# An antibody Fv against a cysteine-rich CPCC domain protein

The target was a cysteine-rich CPCC domain-containing protein from Bacillales. All structures and outcomes described here were predicted by a structural model and remain unverified by experiment.

Target: MKREKCPCCGFPTIEERGIFDICELCYWEDDGQDDPNANEVWGGPNGNYSLTEARKNFKEHLIMYRDRRNIEK

Starting design: VH: QVQLVQSGAEVKKPGASVKVSCKASGYTFSTYYINWVRQAPGQGLEWIGVIQPYIDKTWLDQKFKDRVTITVDKSTSTAYMELSSLRSEDTAVYYCARRDRNNTALYYWGQGTLVTVSS VL: EIVLTQSPATLSLSPGERATLSCRASESVERFFRIKLNWFQQKPGQPPKLLIHAASTLASGVPSRFSGSGSGTDFTLTISSLEPEDFAVYFCQQDIGVSKTFGGGTKVEIK

A model of the two together, with the target as the first chain:
Amino acid sequence: MKREKCPCCGFPTIEERGIFDICELCYWEDDGQDDPNANEVWGGPNGNYSLTEARKNFKEHLIMYRDRRNIEK
Amino acid sequence: QVQLVQSGAEVKKPGASVKVSCKASGYTFSTYYINWVRQAPGQGLEWIGVIQPYIDKTWLDQKFKDRVTITVDKSTSTAYMELSSLRSEDTAVYYCARRDRNNTALYYWGQGTLVTVSS
Amino acid sequence: EIVLTQSPATLSLSPGERATLSCRASESVERFFRIKLNWFQQKPGQPPKLLIHAASTLASGVPSRFSGSGSGTDFTLTISSLEPEDFAVYFCQQDIGVSKTFGGGTKVEIK
């Protein structure tokens, strides 16, 4: 079974796009957001993070959040 | 202050459809999902589905996939849930709900809309 | 689909007593150190009110007599000393994947 790439970190950690699967590396919960709408906050499972911000945070901290204190409980 | 205000009670016959509205205020409508949940009299809570208003994308519980349509009108900041082919077991209070500002739990709830389906 | 089983169905207690409510999930509601289990209170004629999110974090405005604990599949809501306004129905709710399911509820009623 071939895994899909997480839109946040780019690694093959998602089984199917858009079904709220959670990336094991960056913790993005995938509601199907991608590049055409990456700057928008959707306000769902990823809270107040846009995909653009999640990607930036991954590049800086290896997680989608601004820092470890922001990991959603 | 965030408010979700729902349309009034409805009485319907079996086989009809009902469309419940949920008018949102006090926040940017497009940046939060709107969930729909129902509760039959004396029963527990049942999640129906959710919409992301910016892109009109919906997710529905499998139980409702063939009978429920969730839509939005961005110009009025209003979400709609339409349930078709009504049966007596669809008699319930229907709620819209939105997550908290700082977590994913459903903090804001509409007042509920009673839908009664009777012969 | 994750099924949530709440027990007991009814809990008959007096004001000042400790209430312990159980919620058990058919599979883990924990993903990568996050627990997607919430608790709601509901009184007749009212919408549900969020009490606890992430198994143990109190929602805004919820009194400290409420607490939540548990992980994986077994969760507990505790009311340390029942007040008159606490006699209500309590639901657990999970948030894994697309569908958000509720338990059947525990009614806390005055003895």

Numbering is sequential along each chain. H: and L: mark the binder's heavy and light chains, and unprefixed residues belong to the target.

In the starting design, the heavy chain covered the target loop around Trp42. H:Tyr33 lay against Phe20, Trp42, Gly44 and Pro45 and hydrogen-bonded to Asp31, while H:Arg99 bonded to the backbone of Gly43 and Gly47. CDR-L1 faced Ile22, Tyr27 and Tyr65, and L:Lys36 formed a salt bridge with Glu29.

## CDR-L1 and the heavy-chain loops

The first variant was H:Y54F/H:T104F/L:F32Q. H:Tyr54 had touched Asn37 and Glu40, H:Thr104 Pro45, and L:Phe32 Ile22, Glu24 and Tyr27. Carrying these replacements, the binder was predicted to bind far more weakly than the starting design. L:Gln32 kept the same neighbours, but H:Phe54 lost Asn37, H:Phe104 shifted to Asn46 and Gly47, and H:Arg99 lost its backbone bonds. The bulky ring at H:104 may have displaced CDR-H3, though it was not tested alone.

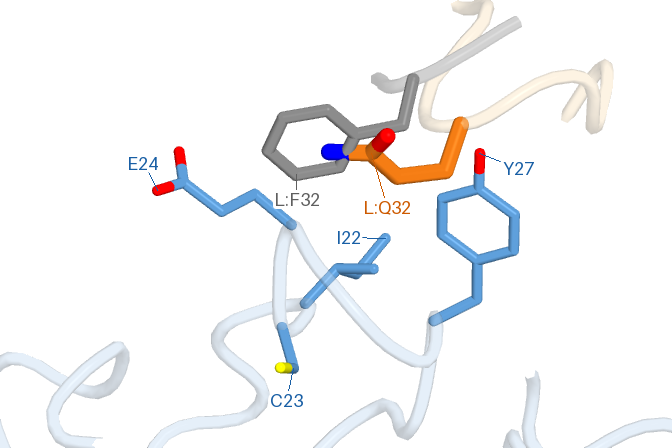
L:F32Q beside Ile22, Glu24 and Tyr27, with the old side chain gray, the new one orange and target residues blue. Dashes in these pictures mark polar contacts in a single prediction; the discussion ignores those that don't recur across predictions.

L:R34Y replaced an arginine that hydrogen-bonded to Tyr65 and the Tyr27 backbone. According to the model, it increased binding, and this variant became the current lead. The tyrosine kept both bonds and also rested against Ile22, Tyr27, Tyr65 and Glu72. Its ring probably added buried surface without sacrificing polar contacts.

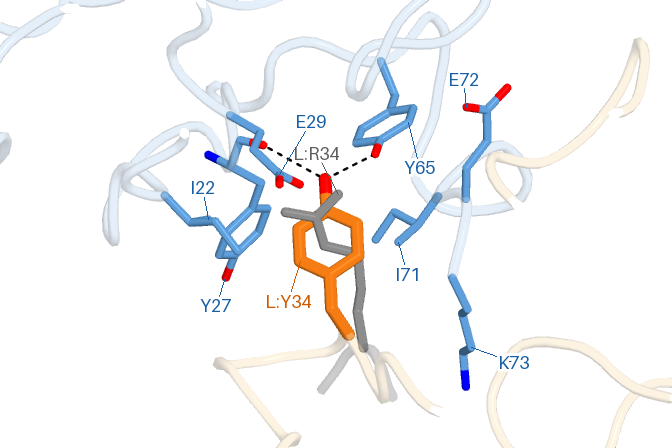
L:R34Y among Ile22, Tyr27, Tyr65 and Glu72.

H:Y54D/H:W59M changed the tyrosine beside Asn37 and Glu40 and a tryptophan that covered Phe20 and Asp31 and bonded to the Gly18 backbone. With the pair introduced, predicted affinity fell sharply, and the model could not place the binder reliably. Methionine lacks the indole's hydrogen-bond donor, and aspartate might be repelled by Glu40; either could have contributed.

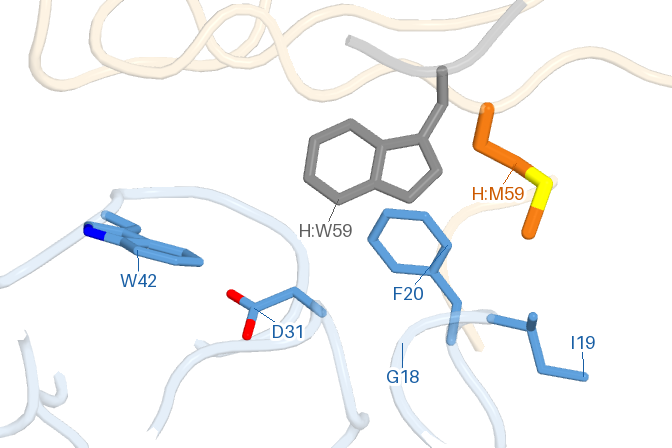
H:W59M near Gly18, Phe20 and Asp31.

In L:R31K/L:F33P, the original arginine touched Ile22 and the phenylalanine touched Tyr27 and Ile71. Carrying both replacements, the binder improved in predicted binding and became the current lead. The new residues kept those partners, while L:Phe32 lost Ile22 and Glu24, so the contacts did not explain the gain. Proline may have steadied the loop.

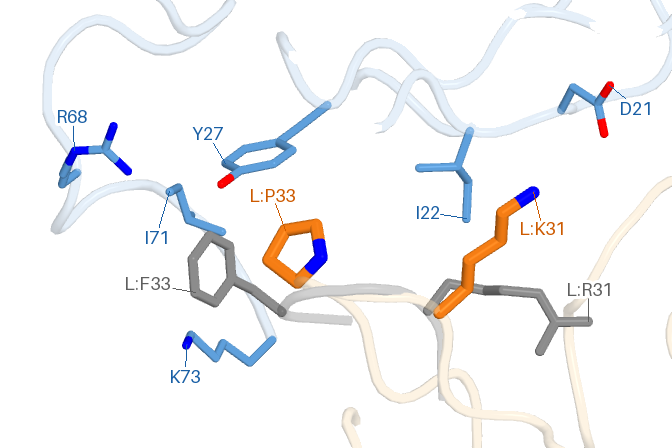
L:F33P and L:R31K near Ile22, Tyr27 and Ile71.

## Around Trp42 and the light-chain contacts

H:T104I/L:V98R altered the threonine on Pro45 and a valine on Ile19 and Phe20. According to the model, the pair greatly decreased binding. H:Ile104 only grazed Gly44, Pro45 and Lys73, and L:Arg98 kept Ile19 but lost Phe20. A charged group may have suited this nonpolar patch poorly, although the two effects could not be separated.

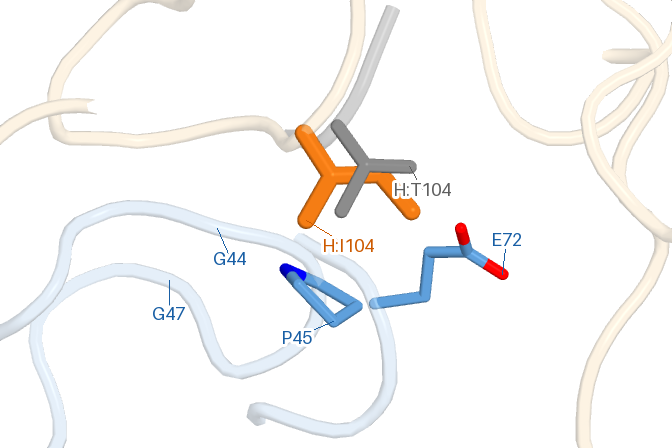
H:T104I near Gly44, Pro45 and Gly47.

Next came H:Y33K/H:Q52Y/L:G97M. H:Tyr33 spanned Phe20, Asp31 and Trp42 through Pro45, H:Gln52 lay on Trp42 and bonded to its backbone, and L:Gly97 brushed Ile19 and Phe20. With these introduced, computed affinity dropped steeply, and no dependable binding arrangement emerged. Loss of the ring at H:33 and crowding at the other sites were both plausible causes.

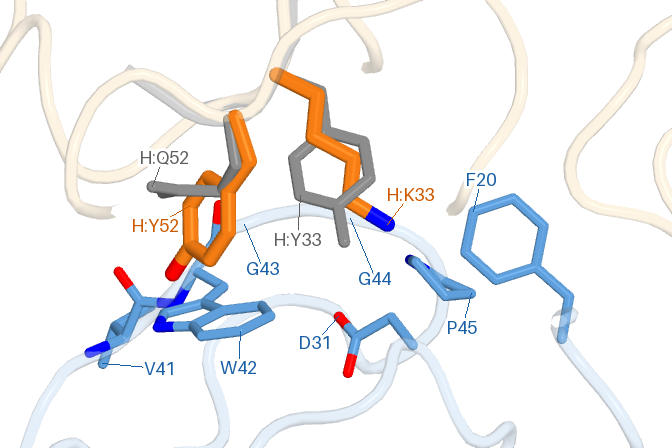
H:Y33K and H:Q52Y, laid onto the earlier design's pose, near Phe20, Asp31 and Trp42.

H:I55D/L:P33F replaced an isoleucine on Trp42 and reverted the proline on Tyr27 and Ile71. Carrying these, the binder was severely impaired in predicted binding relative to the current lead. L:Phe33 kept both partners, but H:Asp55 hardly reached Asn37 and Trp42, and H:Gln52 lost its backbone bond. Aspartate was probably a poor cover for the indole, and removing proline may have added to the cost.

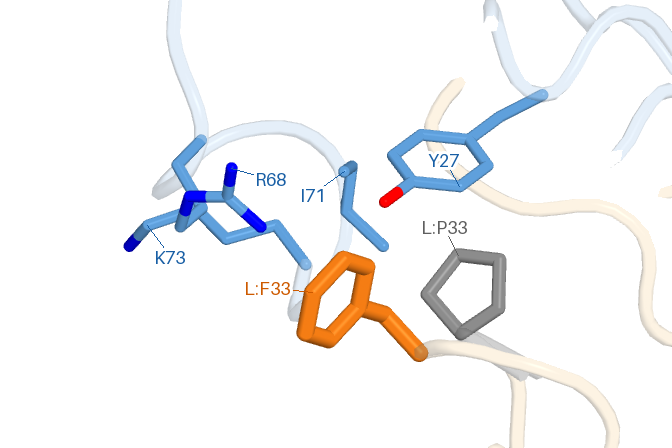
L:P33F beside Tyr27 and Ile71.

L:P33G/L:H53F changed the same proline and a framework histidine that had no steady target contact. The model indicated a large decrease in binding. Neither new residue engaged the target consistently, and L:Tyr34 lost Ile22 and its bond to Tyr27. Glycine may have loosened CDR-L1, though the framework replacement could also have mattered.

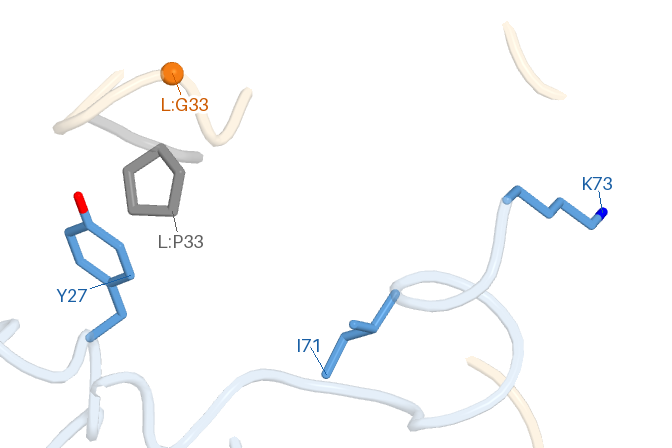
L:P33G near Tyr27, Ile71 and Lys73.

The next variant was H:T31R/H:Y32A/H:Q52N. H:Thr31 made a backbone-to-backbone bond with Gly43, H:Tyr32 skimmed Trp42, Gly43 and Asn48, and H:Gln52 held Trp42. With all three introduced, predicted affinity rose, giving a new current lead. H:Arg31 lay against Val41, the H:Ala32 backbone bonded to that of Trp42, and H:Asn52 stayed on Trp42 without the old hydrogen bond. H:Tyr54 also reached Trp42, and H:Arg99 switched from Gly43 to Gly44. The loops seemingly found a better fit, which could not be credited to any one replacement.

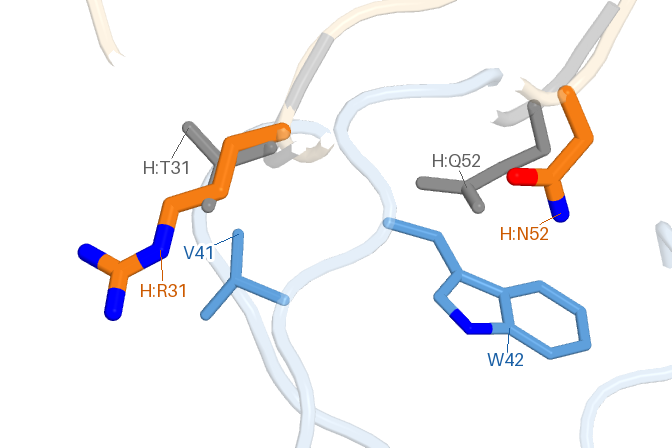
H:T31R and H:Q52N beside Val41 and Trp42.

H:N52I then replaced that asparagine on Trp42. Carrying it, the binder was predicted to bind less well than the current lead. Isoleucine still touched Trp42, but H:Tyr33 no longer rested on Asp31 and H:Trp59 lost its bond to Gly18. The branched side chain may have nudged these neighbours aside.

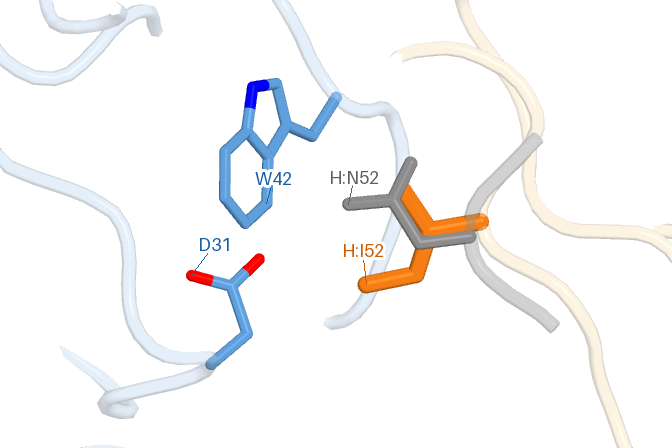
H:N52I near Asp31 and Trp42.

## Positions 32 to 34 of CDR-L1 and CDR-H1

L:Y34Q replaced the tyrosine that now contacted Ile22, Tyr27, Tyr65, Glu72 and Lys73. According to the model, it decreased binding markedly. Glutamine retained only the hydrogen bond to Tyr65. Together with the earlier arginine, this suggested that the site rewarded an aromatic ring as well as hydrogen bonding.

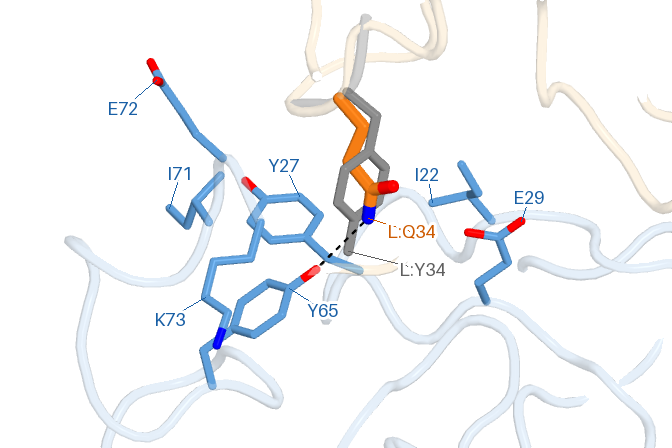
L:Y34Q among Ile22, Tyr27, Tyr65 and Glu72.

L:P33S changed only the proline against Tyr27 and Ile71. With serine introduced, modelled affinity fell a long way. Serine made no lasting contact, and L:Tyr34 again lost its bond to Tyr27. Proline probably both supplied nonpolar surface and positioned its neighbour.

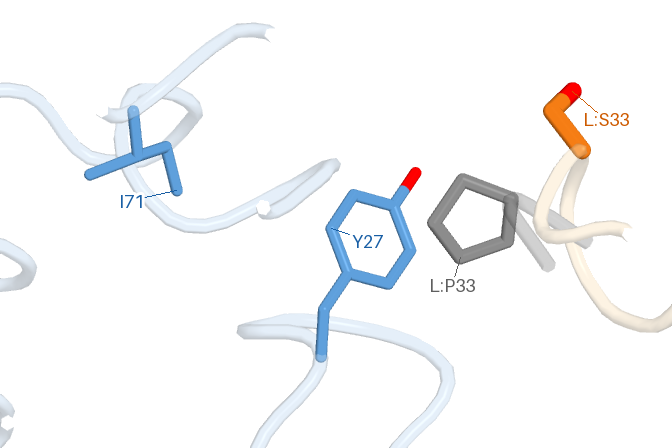
L:P33S beside Tyr27 and Ile71.

H:A32D replaced the alanine whose backbone bonded to Trp42. Carrying it, the binder was strongly impaired in predicted binding. Aspartate sat against Gly43 without that bond, H:Arg31 left Val41, and H:Asn52 left Trp42. A carboxylate so close to the target backbone likely forced the loops to rearrange.

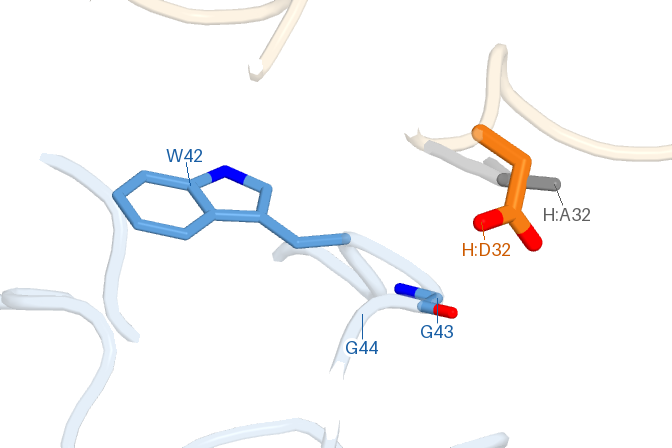
H:A32D beside Trp42, Gly43 and Gly44.

## The Phe20 side of the interface

H:N102S/L:V98P changed an asparagine in marginal contact with Glu72 and the valine on Phe20. According to the model, binding was essentially unaffected, and the current lead was retained. Both contacts persisted, suggesting that proline could supply much the same nonpolar surface as valine.

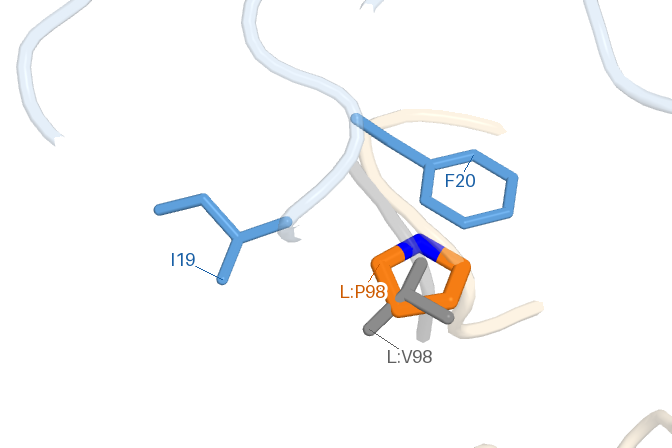
L:V98P beside Ile19 and Phe20.

H:Y33R replaced only the tyrosine between Phe20 and the Trp42 loop, which also bonded to Asp31. With arginine introduced, predicted affinity plunged, and the binder's position became uncertain. Although arginine could in principle pair with Asp31, it apparently could not stand in for the ring.

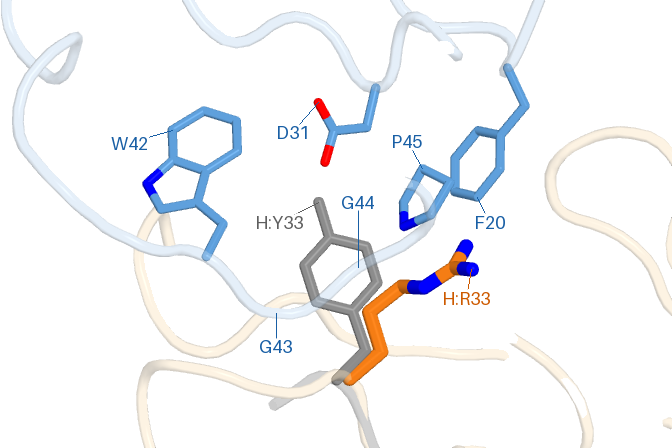
H:Y33R, laid onto the earlier design's pose, among Phe20, Asp31, Trp42 and Pro45.

H:Y33S/L:P33E changed that tyrosine along with the proline on Tyr27 and Ile71. Carrying both, the binder was expected to bind far more weakly, and the model settled on no trustworthy complex. Serine offered a hydroxyl without the ring's reach, and glutamate put charge at a nonpolar contact, so both probably contributed.

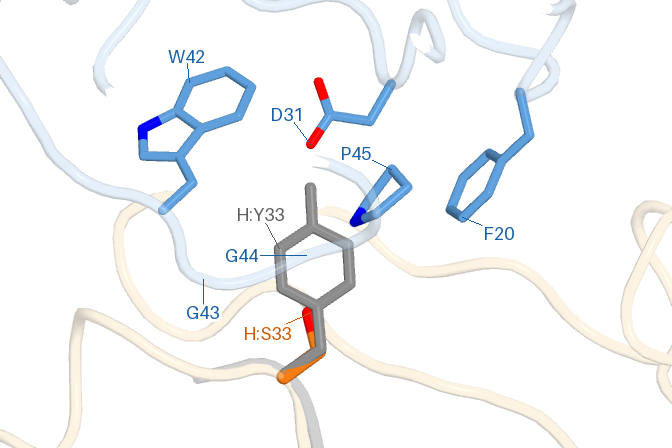
H:Y33S, laid onto the earlier design's pose, among Phe20, Asp31, Trp42 and Pro45.

L:G97A added a methyl group to the glycine that lightly contacted Ile19 and Phe20. The model predicted a large decrease in binding. Alanine made no steady contact, while L:Lys31 gained a salt bridge with Asp21 and a bond to the Ile22 backbone. These changes hardly accounted for the loss; CDR-L3 may have needed a backbone shape that favors glycine.

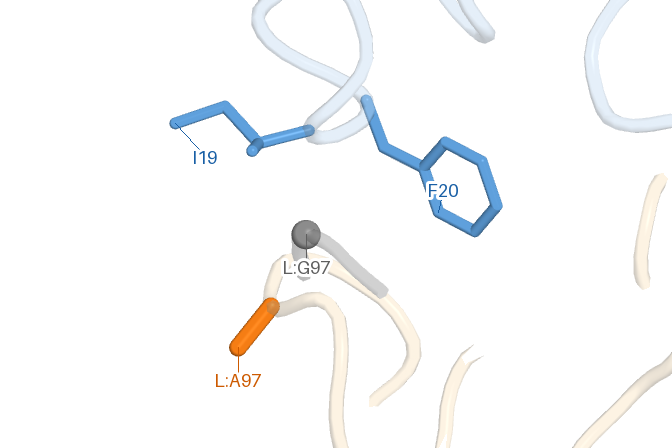
L:G97A near Ile19 and Phe20.

L:V98M lengthened the side chain resting on Phe20. With it introduced, predicted affinity held about steady, and the current lead stayed. Methionine kept Phe20, consistent with a tolerant nonpolar site. L:Lys31 again reached Asp21 and the Ile22 backbone, without evident benefit.

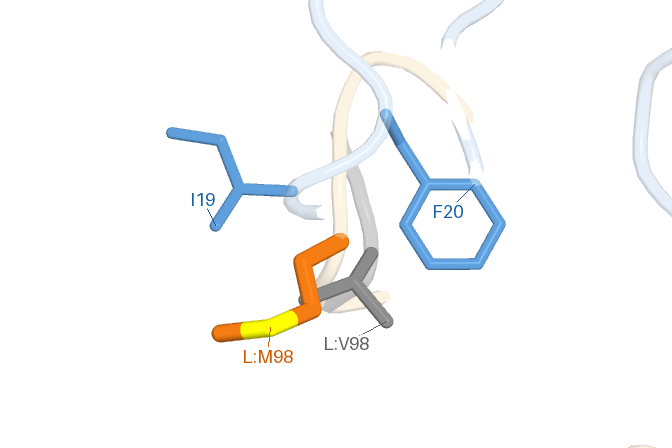
L:V98M beside Ile19 and Phe20.

## What the target wants from a binder

The best design carried H:T31R/H:Y32A/H:Q52N and L:R31K/L:F33P/L:R34Y. It was predicted to bind far better than the start, with a confidently modelled interface.

Final design: VH: QVQLVQSGAEVKKPGASVKVSCKASGYTFSRAYINWVRQAPGQGLEWIGVINPYIDKTWLDQKFKDRVTITVDKSTSTAYMELSSLRSEDTAVYYCARRDRNNTALYYWGQGTLVTVSS VL: EIVLTQSPATLSLSPGERATLSCRASESVEKFPYIKLNWFQQKPGQPPKLLIHAASTLASGVPSRFSGSGSGTDFTLTISSLEPEDFAVYFCQQDIGVSKTFGGGTKVEIK

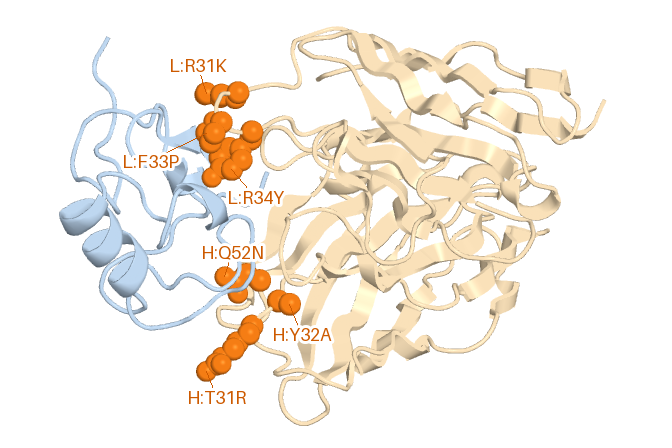
The final complex, with the target pale blue, the binder pale orange and side chains that differ from the start as orange spheres.

The predictions favored two tyrosines that combined ring contact with hydrogen bonding: H:Tyr33 between Phe20, Asp31 and the Trp42 loop, and L:Tyr34 against Ile22, Tyr27 and Tyr65. They also favored proline at L:33, alanine over aspartate at H:32, asparagine over isoleucine at H:52, and glycine at L:97. Valine, proline and methionine all appeared acceptable at L:98 against Phe20.

H:Tyr54, H:Ile55, H:Trp59 and H:Thr104 seemed worth keeping, although they were changed only in combinations. The salt bridges in the final design, from H:Arg99 to Glu72 and L:Lys36 to Glu29, were never tested directly.

The predictions argued against replacing either of the two tyrosines with a nonaromatic polar residue, putting small flexible residues at L:33, or placing acidic groups beside the Trp42 loop.